# Substitutions in a minibinder against a DUF982 domain-containing protein

Target, a DUF982 domain-containing protein from the Rhizobium/Agrobacterium group: MTELWEYPVEIEGAAGGLKCIRNSREAVASLTIDFPKGGSEAGKARKICLRAVSGVVAGDSAAAAYRVAARSAGILRE

Starting minibinder, 69 residues: MDIDIFYIIFRLFKGNNPEFAEEFEEDFIEVVREIREEGDGDDGDERIEKFIIEFIEIFKLILKELKNQ

In silico complex, binder last:
């Protein structure tokens, strides 16, 4: 079971409108769907989020990486 | 756990989303290798099985969202 993030991340989803990303599983899916251009920060976040899904990395570390990627992509809602 | 199950599922996913399937494959294989390096035989196999289940759940989320777009 993927660990819930202490502080979920809100973004502008690809379909338009707010999405709340609450764990590393949702983050990997979002990195695929909501990041069509990809980029280096999204790639780094995907690797960390997959490691969190596998239990190798803490979920909150994945949340931090995902937030950086979302900010870099210009979709982060603060 | 048999990594061949992963390739069967991944092949189904590639049929609908070929361009980002390669990025997932590379990242998935890297994580499986890391699990094997950290665990012993039985513990590593159990963690790999759980990871594959999680990967399937991720595919389901992606397909659901793509269908709604």
């Amino acid at each position: 079971m993927t660990e819930l993030w202490e502080y979920p991340v809100e973004i502008e989803g690809a379909a338009g409108g707010l999405k709340c990303i609450r764990n590393s599983r949702e983050a990997v899916a979002s990195l695929t769907i909501d990041f069509p251009k990809g980029g280096s920060e999204a790639g780094k976040a995907r690797k960390i989020c997959l490691r969190a899904v596998s239990g190798v990395v803490a979920g909150d570390s994945a949340a931090a990486a995902y937030r950086v990627a979302a900010r870099s992509a210009g979709i982060l809602r603060e | 756990m048999d990594i061949d199950i992963f390739y069967i599922i991944f092949r189904l996913f590639k049929g609908n989303n070929p361009e980002f399937a390669e990025e997932f494959e590379e990242d998935f294989i890297e994580v499986v290798r890391e699990i094997r390096e950290e665990g012993d035989g039985d513990d590593g196999d159990e963690r790999i099985e759980k990871f594959i289940i999680e990967f399937i759940e991720i595919f389901k989320l992606i397909l659901k969202e793509l269908k709604n777009q």

The site is mostly helical. Target V28, A29, T32, I33, L50 and V53 form a largely nonpolar surface, bordered by the positive charges of target K19, R25, R46, K47 and R51. The starting binder meets it with helices 2 and 3, setting hydrophobic side chains against the middle and acidic ones against the rim.

All structures and outcomes described here are model predictions, and none has been measured. Each round is compared with the parent sequence, the best design up to that point.

## Round 1: D27E

D27E, in binder helix 2, is predicted to be harmless but brings no gain. Aspartate forms a salt bridge with target R46 and touches target K47. Glutamate, one methylene longer, pairs with target R51 instead and lies against target K47 and L50. Trading one charge pair for another may explain the tie. The parent sequence stays.

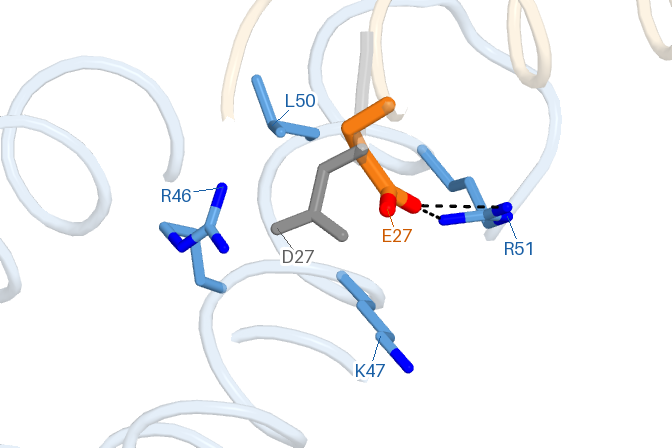
D27E with target R46, K47, L50 and R51, showing the old side chain in gray, the new in orange and the target's residues in blue. Each close-up shows one of several predicted models, with close polar atoms joined by dashes; some don't hold up in repeat predictions, and the text doesn't count them.

## Round 2: E38D, F51H, E54Y

With E38D, F51H and E54Y, the design is less likely to bind, by the model. In the parent sequence, binder E38 only grazes target V56, binder F51 covers target L50, V53 and S54, and binder E54 bonds with target T2 and R25. The variant cannot be placed reliably, so its contacts are unknown. Losing both a nonpolar ring and a paired charge is a plausible cost. None is kept.

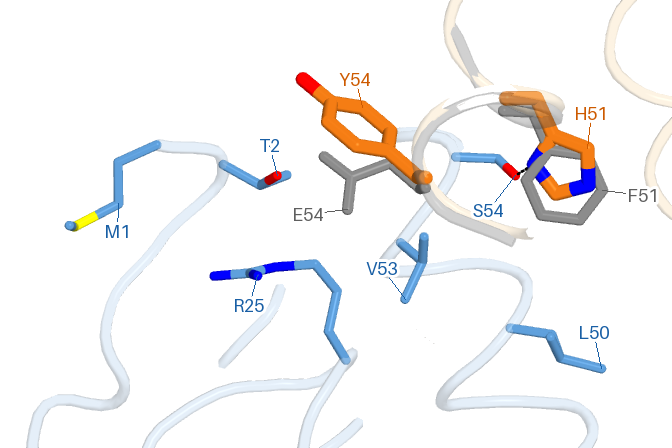
E54Y and F51H near target T2, R25, L50, V53 and S54.

## Round 3: F6V

F6V comes out ahead in the prediction and enters the parent sequence. The position lies in binder helix 1, where neither the aromatic ring nor the smaller valine makes lasting contact with the target. The contacts do not explain the gain.

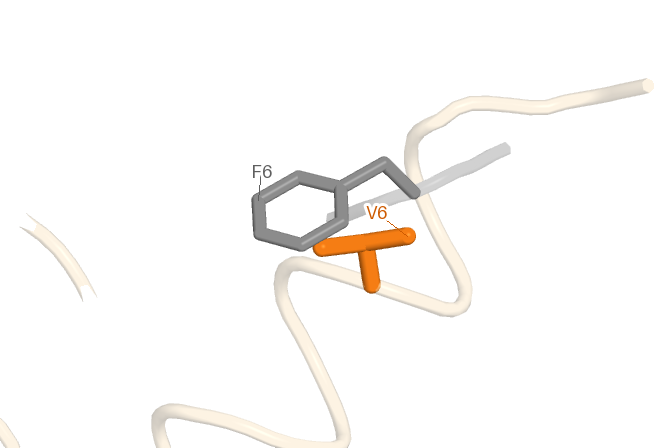
F6V, with no target residue near enough to draw.

## Round 4: E65M

E65M leaves the prediction about level and is not kept. Near the end of binder helix 3, glutamate pairs with target K19 and touches target I33, but also sits near the like charge of target D34. Methionine rests against target A29 and I33. Nonpolar contact and relief from repulsion may offset the lost salt bridge here.

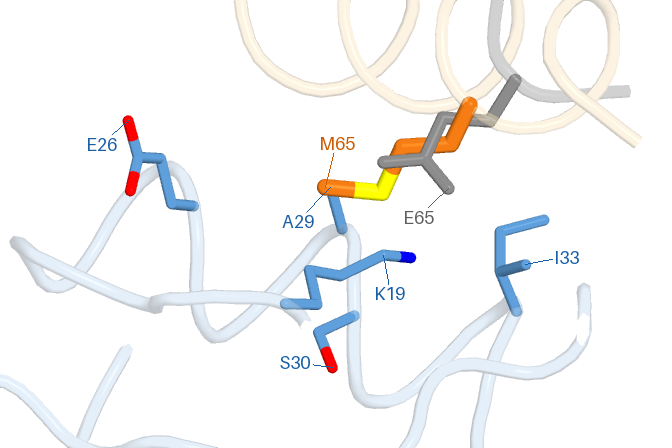
E65M beside target K19, A29 and I33.

## Round 5: F20V, R47A, F51I

Together, F20V, R47A and F51I are predicted to stabilize the complex. Binder V20 still meets target T32, and binder position 47 remains peripheral. Binder I51 keeps target L50 and S54 but gives up target V53, while binder F28 now reaches target L50. Smaller side chains may let the helices settle differently, and removing an arginine may suit this positive site, though no substitution is isolated. All three carry forward.

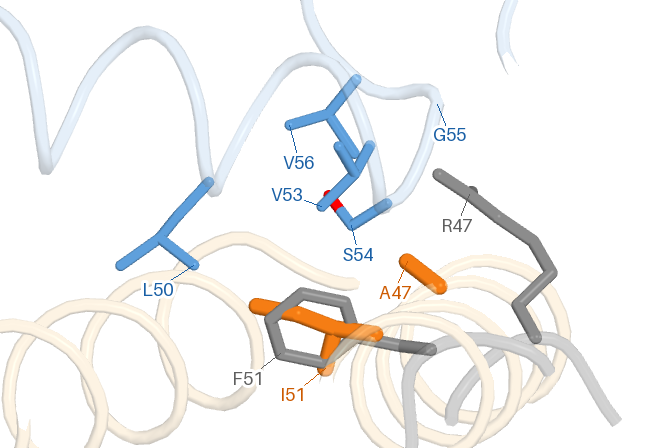
F51I and R47A near target L50, V53, S54 and V56.

## Round 6: F24L, I51F, E54D

The combination of F24L, I51F and E54D comes out behind in the prediction. Binder F24 lies against target V28 and L50, whereas leucine meets target R46. The restored binder F51 regains target V53, and binder D54 keeps the salt bridge to target R25 but loses the hydrogen bond to target T2. Poorer coverage of the nonpolar middle or the missing bond could contribute. The parent sequence stands.

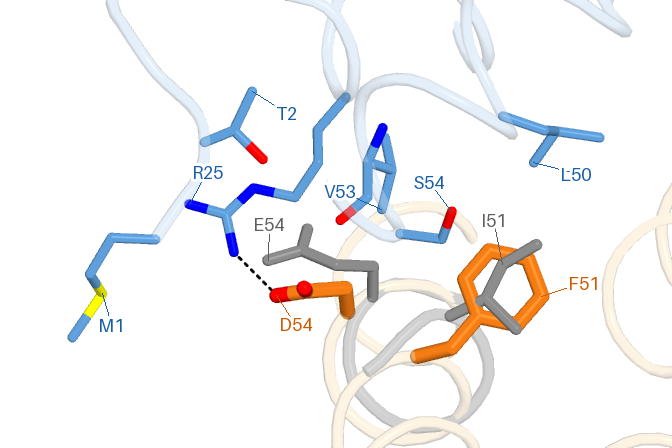
E54D and I51F with target T2, R25, L50, V53 and S54.

## Round 7: K50R, E54D, I62V

K50R, E54D and I62V, all in binder helix 3, are predicted to be very harmful and are dropped. Binder R50 adds a hydrogen bond to the backbone of target S54. Binder D54 retains target T2, R25 and V53, and binder V62 retains target A29, T32 and I33. The shorter side chains may fit less snugly, but the contacts do not account for so large a loss.

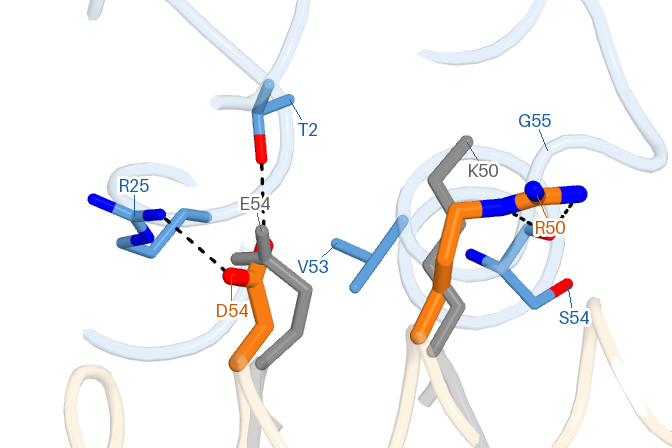
E54D and K50R near target T2, R25, V53 and S54.

## Round 8: D27E, K50W, E54T

By the model, a design carrying D27E, K50W and E54T is far less likely to bind. No dependable arrangement of the complex emerges, so only chemistry offers clues. Threonine cannot replace the salt bridge from binder E54 to target R25, tryptophan adds bulk where lysine meets target S54, and glutamate lengthens the acid paired with target R46. The set is discarded.

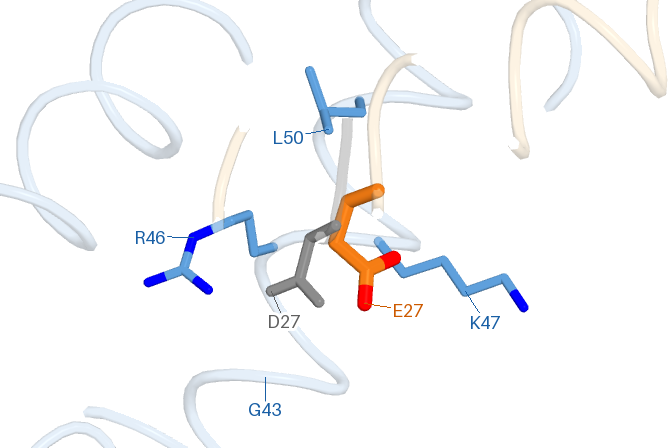
D27E with target G43, R46, K47 and L50.

## Round 9: D27E, E54D, I62V

D27E, E54D and I62V fall far behind in the prediction, leaving the parent sequence in place. The binder's position is again too uncertain to read contacts. Each substitution preserves chemical class while adding or removing one carbon, which suggests that reach matters at one or more of the positions facing target R46, R25 and I33.

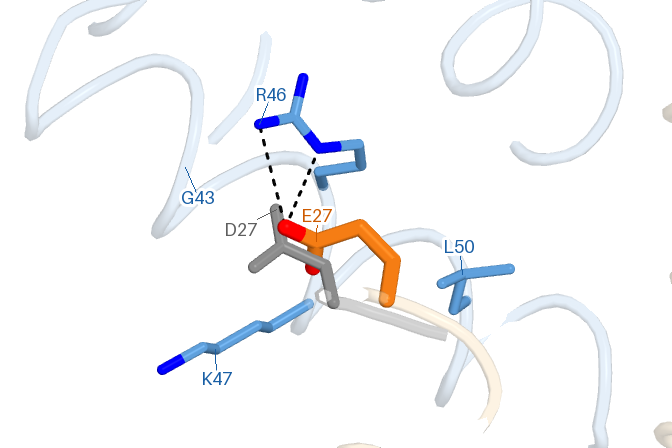
D27E beside target G43, R46, K47 and L50.

## Round 10: D27E, E54A, I62V

Combining D27E, E54A and I62V is predicted to destabilize the complex greatly. Binder E27 keeps the salt bridge to target R46 but leaves target K47, and binder V62 keeps its partners. Binder A54 touches target R25, but has no carboxylate to pair with it or to bond with target T2. Binder E57 picks up a bridge to target R25, apparently without making up for the combined changes. Nothing carries forward.

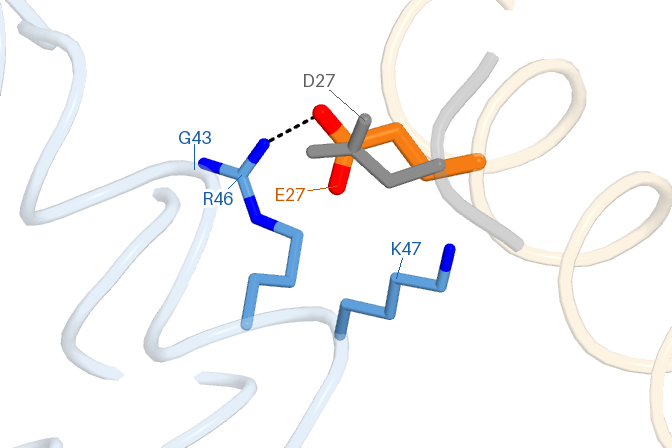
D27E near target G43, R46 and K47.

## Round 11: F28M, L61M

F28M with L61M is predicted to be harmful, and the pair is set aside. Both flexible methionines inherit the old partners: target L50 for binder position 28, and target R25, E26 and A29 for binder position 61. Elsewhere, binder I51 loses target L50 and binder E54 loses its hydrogen bond to target T2, so the cost may be indirect.

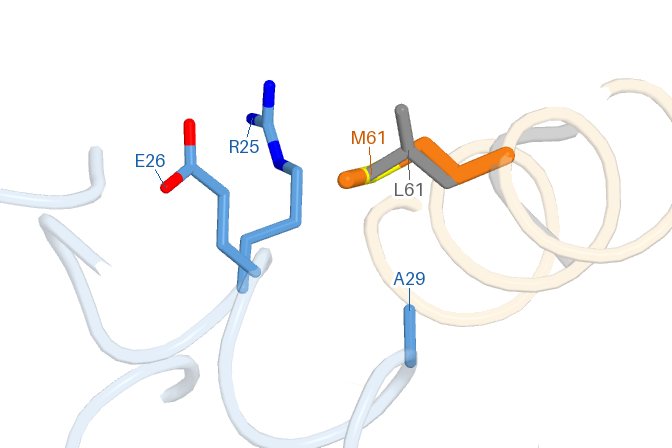
L61M with target R25, E26 and A29.

## Round 12: F55M, L61M

F55M and L61M make the design more likely to bind, by the model, and both join the parent sequence. Binder F55 has no consistent target contact, while methionine just brushes target L50. Binder M61 keeps the partners of leucine. Since round 11 shares L61M, the difference points to which phenylalanine is replaced, with binder position 55 favored over 28. The effect of L61M alone is unknown.

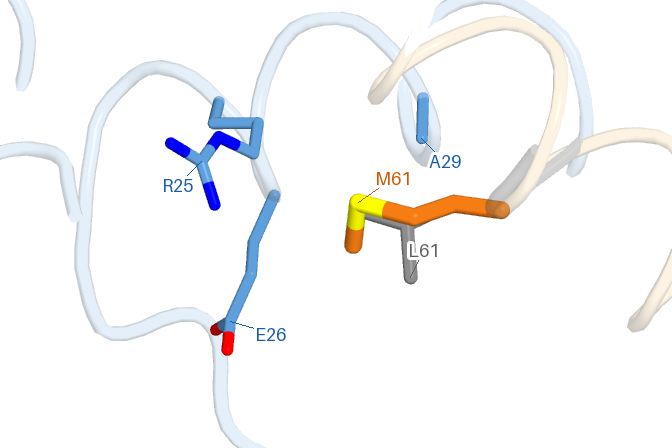
L61M beside target R25, E26 and A29.

## Round 13: F24H, E57D

The prediction puts F24H with E57D far behind. Binder F24 spans target V28, R46 and L50. Histidine hydrogen-bonds to target T32 and R46 but abandons the nonpolar partners, and the shorter binder D57 scarcely reaches target R25. New polar bonds seem a poor exchange for lost packing, although either substitution could be responsible. Neither is kept.

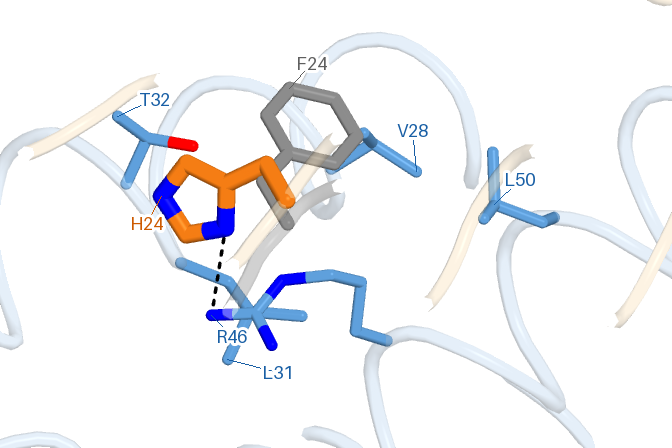
F24H among target V28, T32, R46 and L50.

## Round 14: E65M, N68A

E65M and N68A are predicted to destabilize the complex sharply and are dropped. Binder M65 lies against target A29 and I33 and forfeits the salt bridge to target K19. Binder position 68 has no persistent contact before or after. The lost bridge is a candidate cause, but this pair cannot separate the two effects.

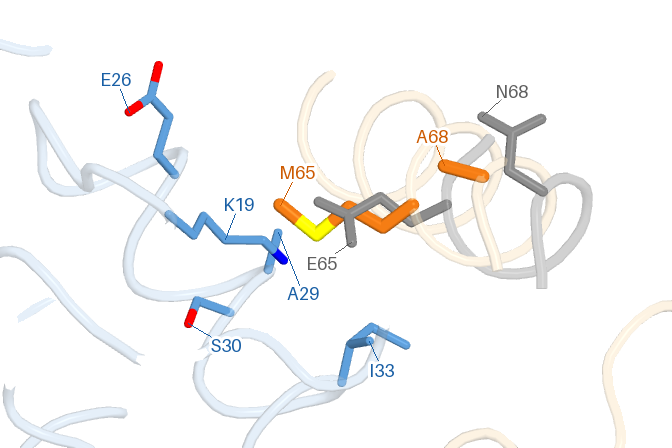
E65M and N68A with target K19, A29 and I33.

## Round 15: D27E

On its own, D27E is now predicted to be very harmful, so aspartate stays. Glutamate still touches target R46 and K47, but the salt bridge to target R46 is gone and, unlike in round 1, none to target R51 replaces it. The shorter acid seems to fit this parent sequence better. Round 10 shows that keeping the bridge is no guarantee when other positions also change.

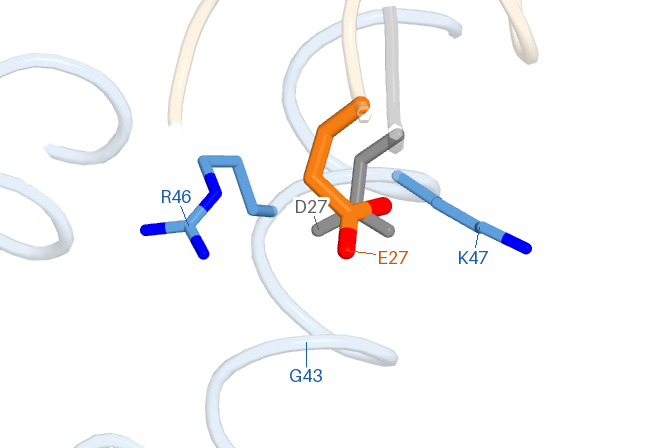
D27E alongside target G43, R46 and K47.

## Round 16: E65M

E65M alone leaves the design far less likely to bind, by the model, and is rejected. Methionine keeps target I33 but cannot pair with target K19, and N68A is evidently not needed for a large loss. The same bridge disappears without penalty in round 4, so its importance may depend on the surrounding sequence. The contacts do not settle why.

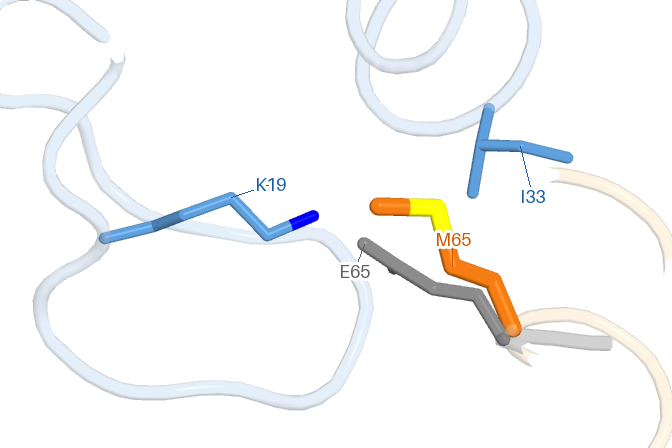
E65M next to target K19 and I33.

## Round 17: I51T

I51T comes out far behind in the prediction and is not adopted. Isoleucine in binder helix 3 rests against target L50 and S54. Threonine, also branched but smaller and polar, exchanges that packing for a hydrogen bond to target S54. Nonpolar coverage appears to be worth more here than the new bond.

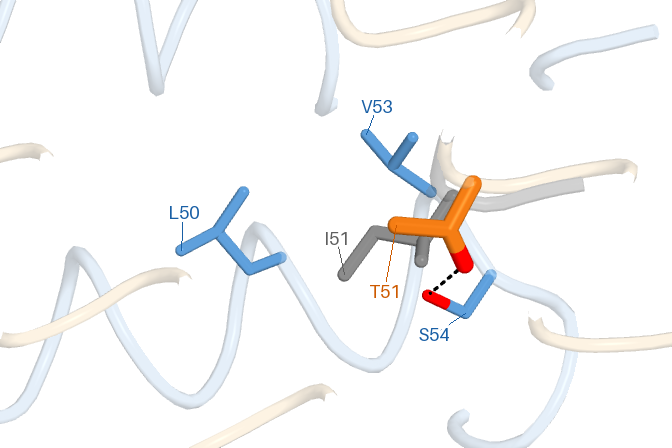
I51T with target L50, V53 and S54.

## The final design

The best design comes from round 12 and carries F6V, F20V, R47A, F51I, F55M and L61M. By the model, it is far more likely to bind than the starting design, and its interface is predicted with confidence.

Final sequence: MDIDIVYIIFRLFKGNNPEVAEEFEEDFIEVVREIREEGDGDDGDEAIEKIIIEMIEIFKMILKELKNQ

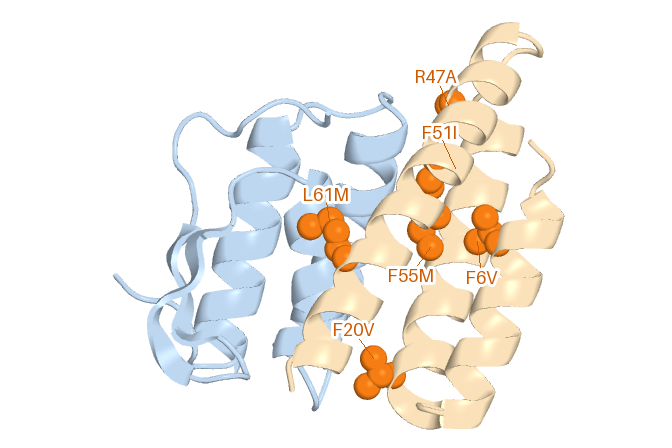
The final complex, with the target pale blue, the binder pale orange and side chains that differ from the start as orange spheres.

## What this target wants from a binder

The predictions favor a nonpolar middle spread across two helices. Binder F24, V31 and I51 gather around target L50, while binder V20, I58, M61 and I62 cover the stretch from target R25 to I33. An aromatic ring at binder position 24 and a branched hydrophobic residue at 51 suit this surface. Polar replacements at either appear only in designs that fall behind, even when they add hydrogen bonds.

At the rim, the predictions favor acids of suitable length: binder D27 for target R46, binder E54 for target R25 and T2, and binder E65 for target K19. Binder E34 and E38 also pair with target R51. Single substitutions support binder D27 and E65 in the final design. Every variant replacing binder E54 falls behind, as does every one shortening binder I62, though always alongside other changes.

Several phenylalanines can give way to smaller hydrophobic residues, as at binder positions 6, 20, 51 and 55. The changes to avoid, by the model, are making the middle polar and neutralizing or resizing binder D27, E54 or E65, even when such a substitution looks harmless in an earlier parent sequence.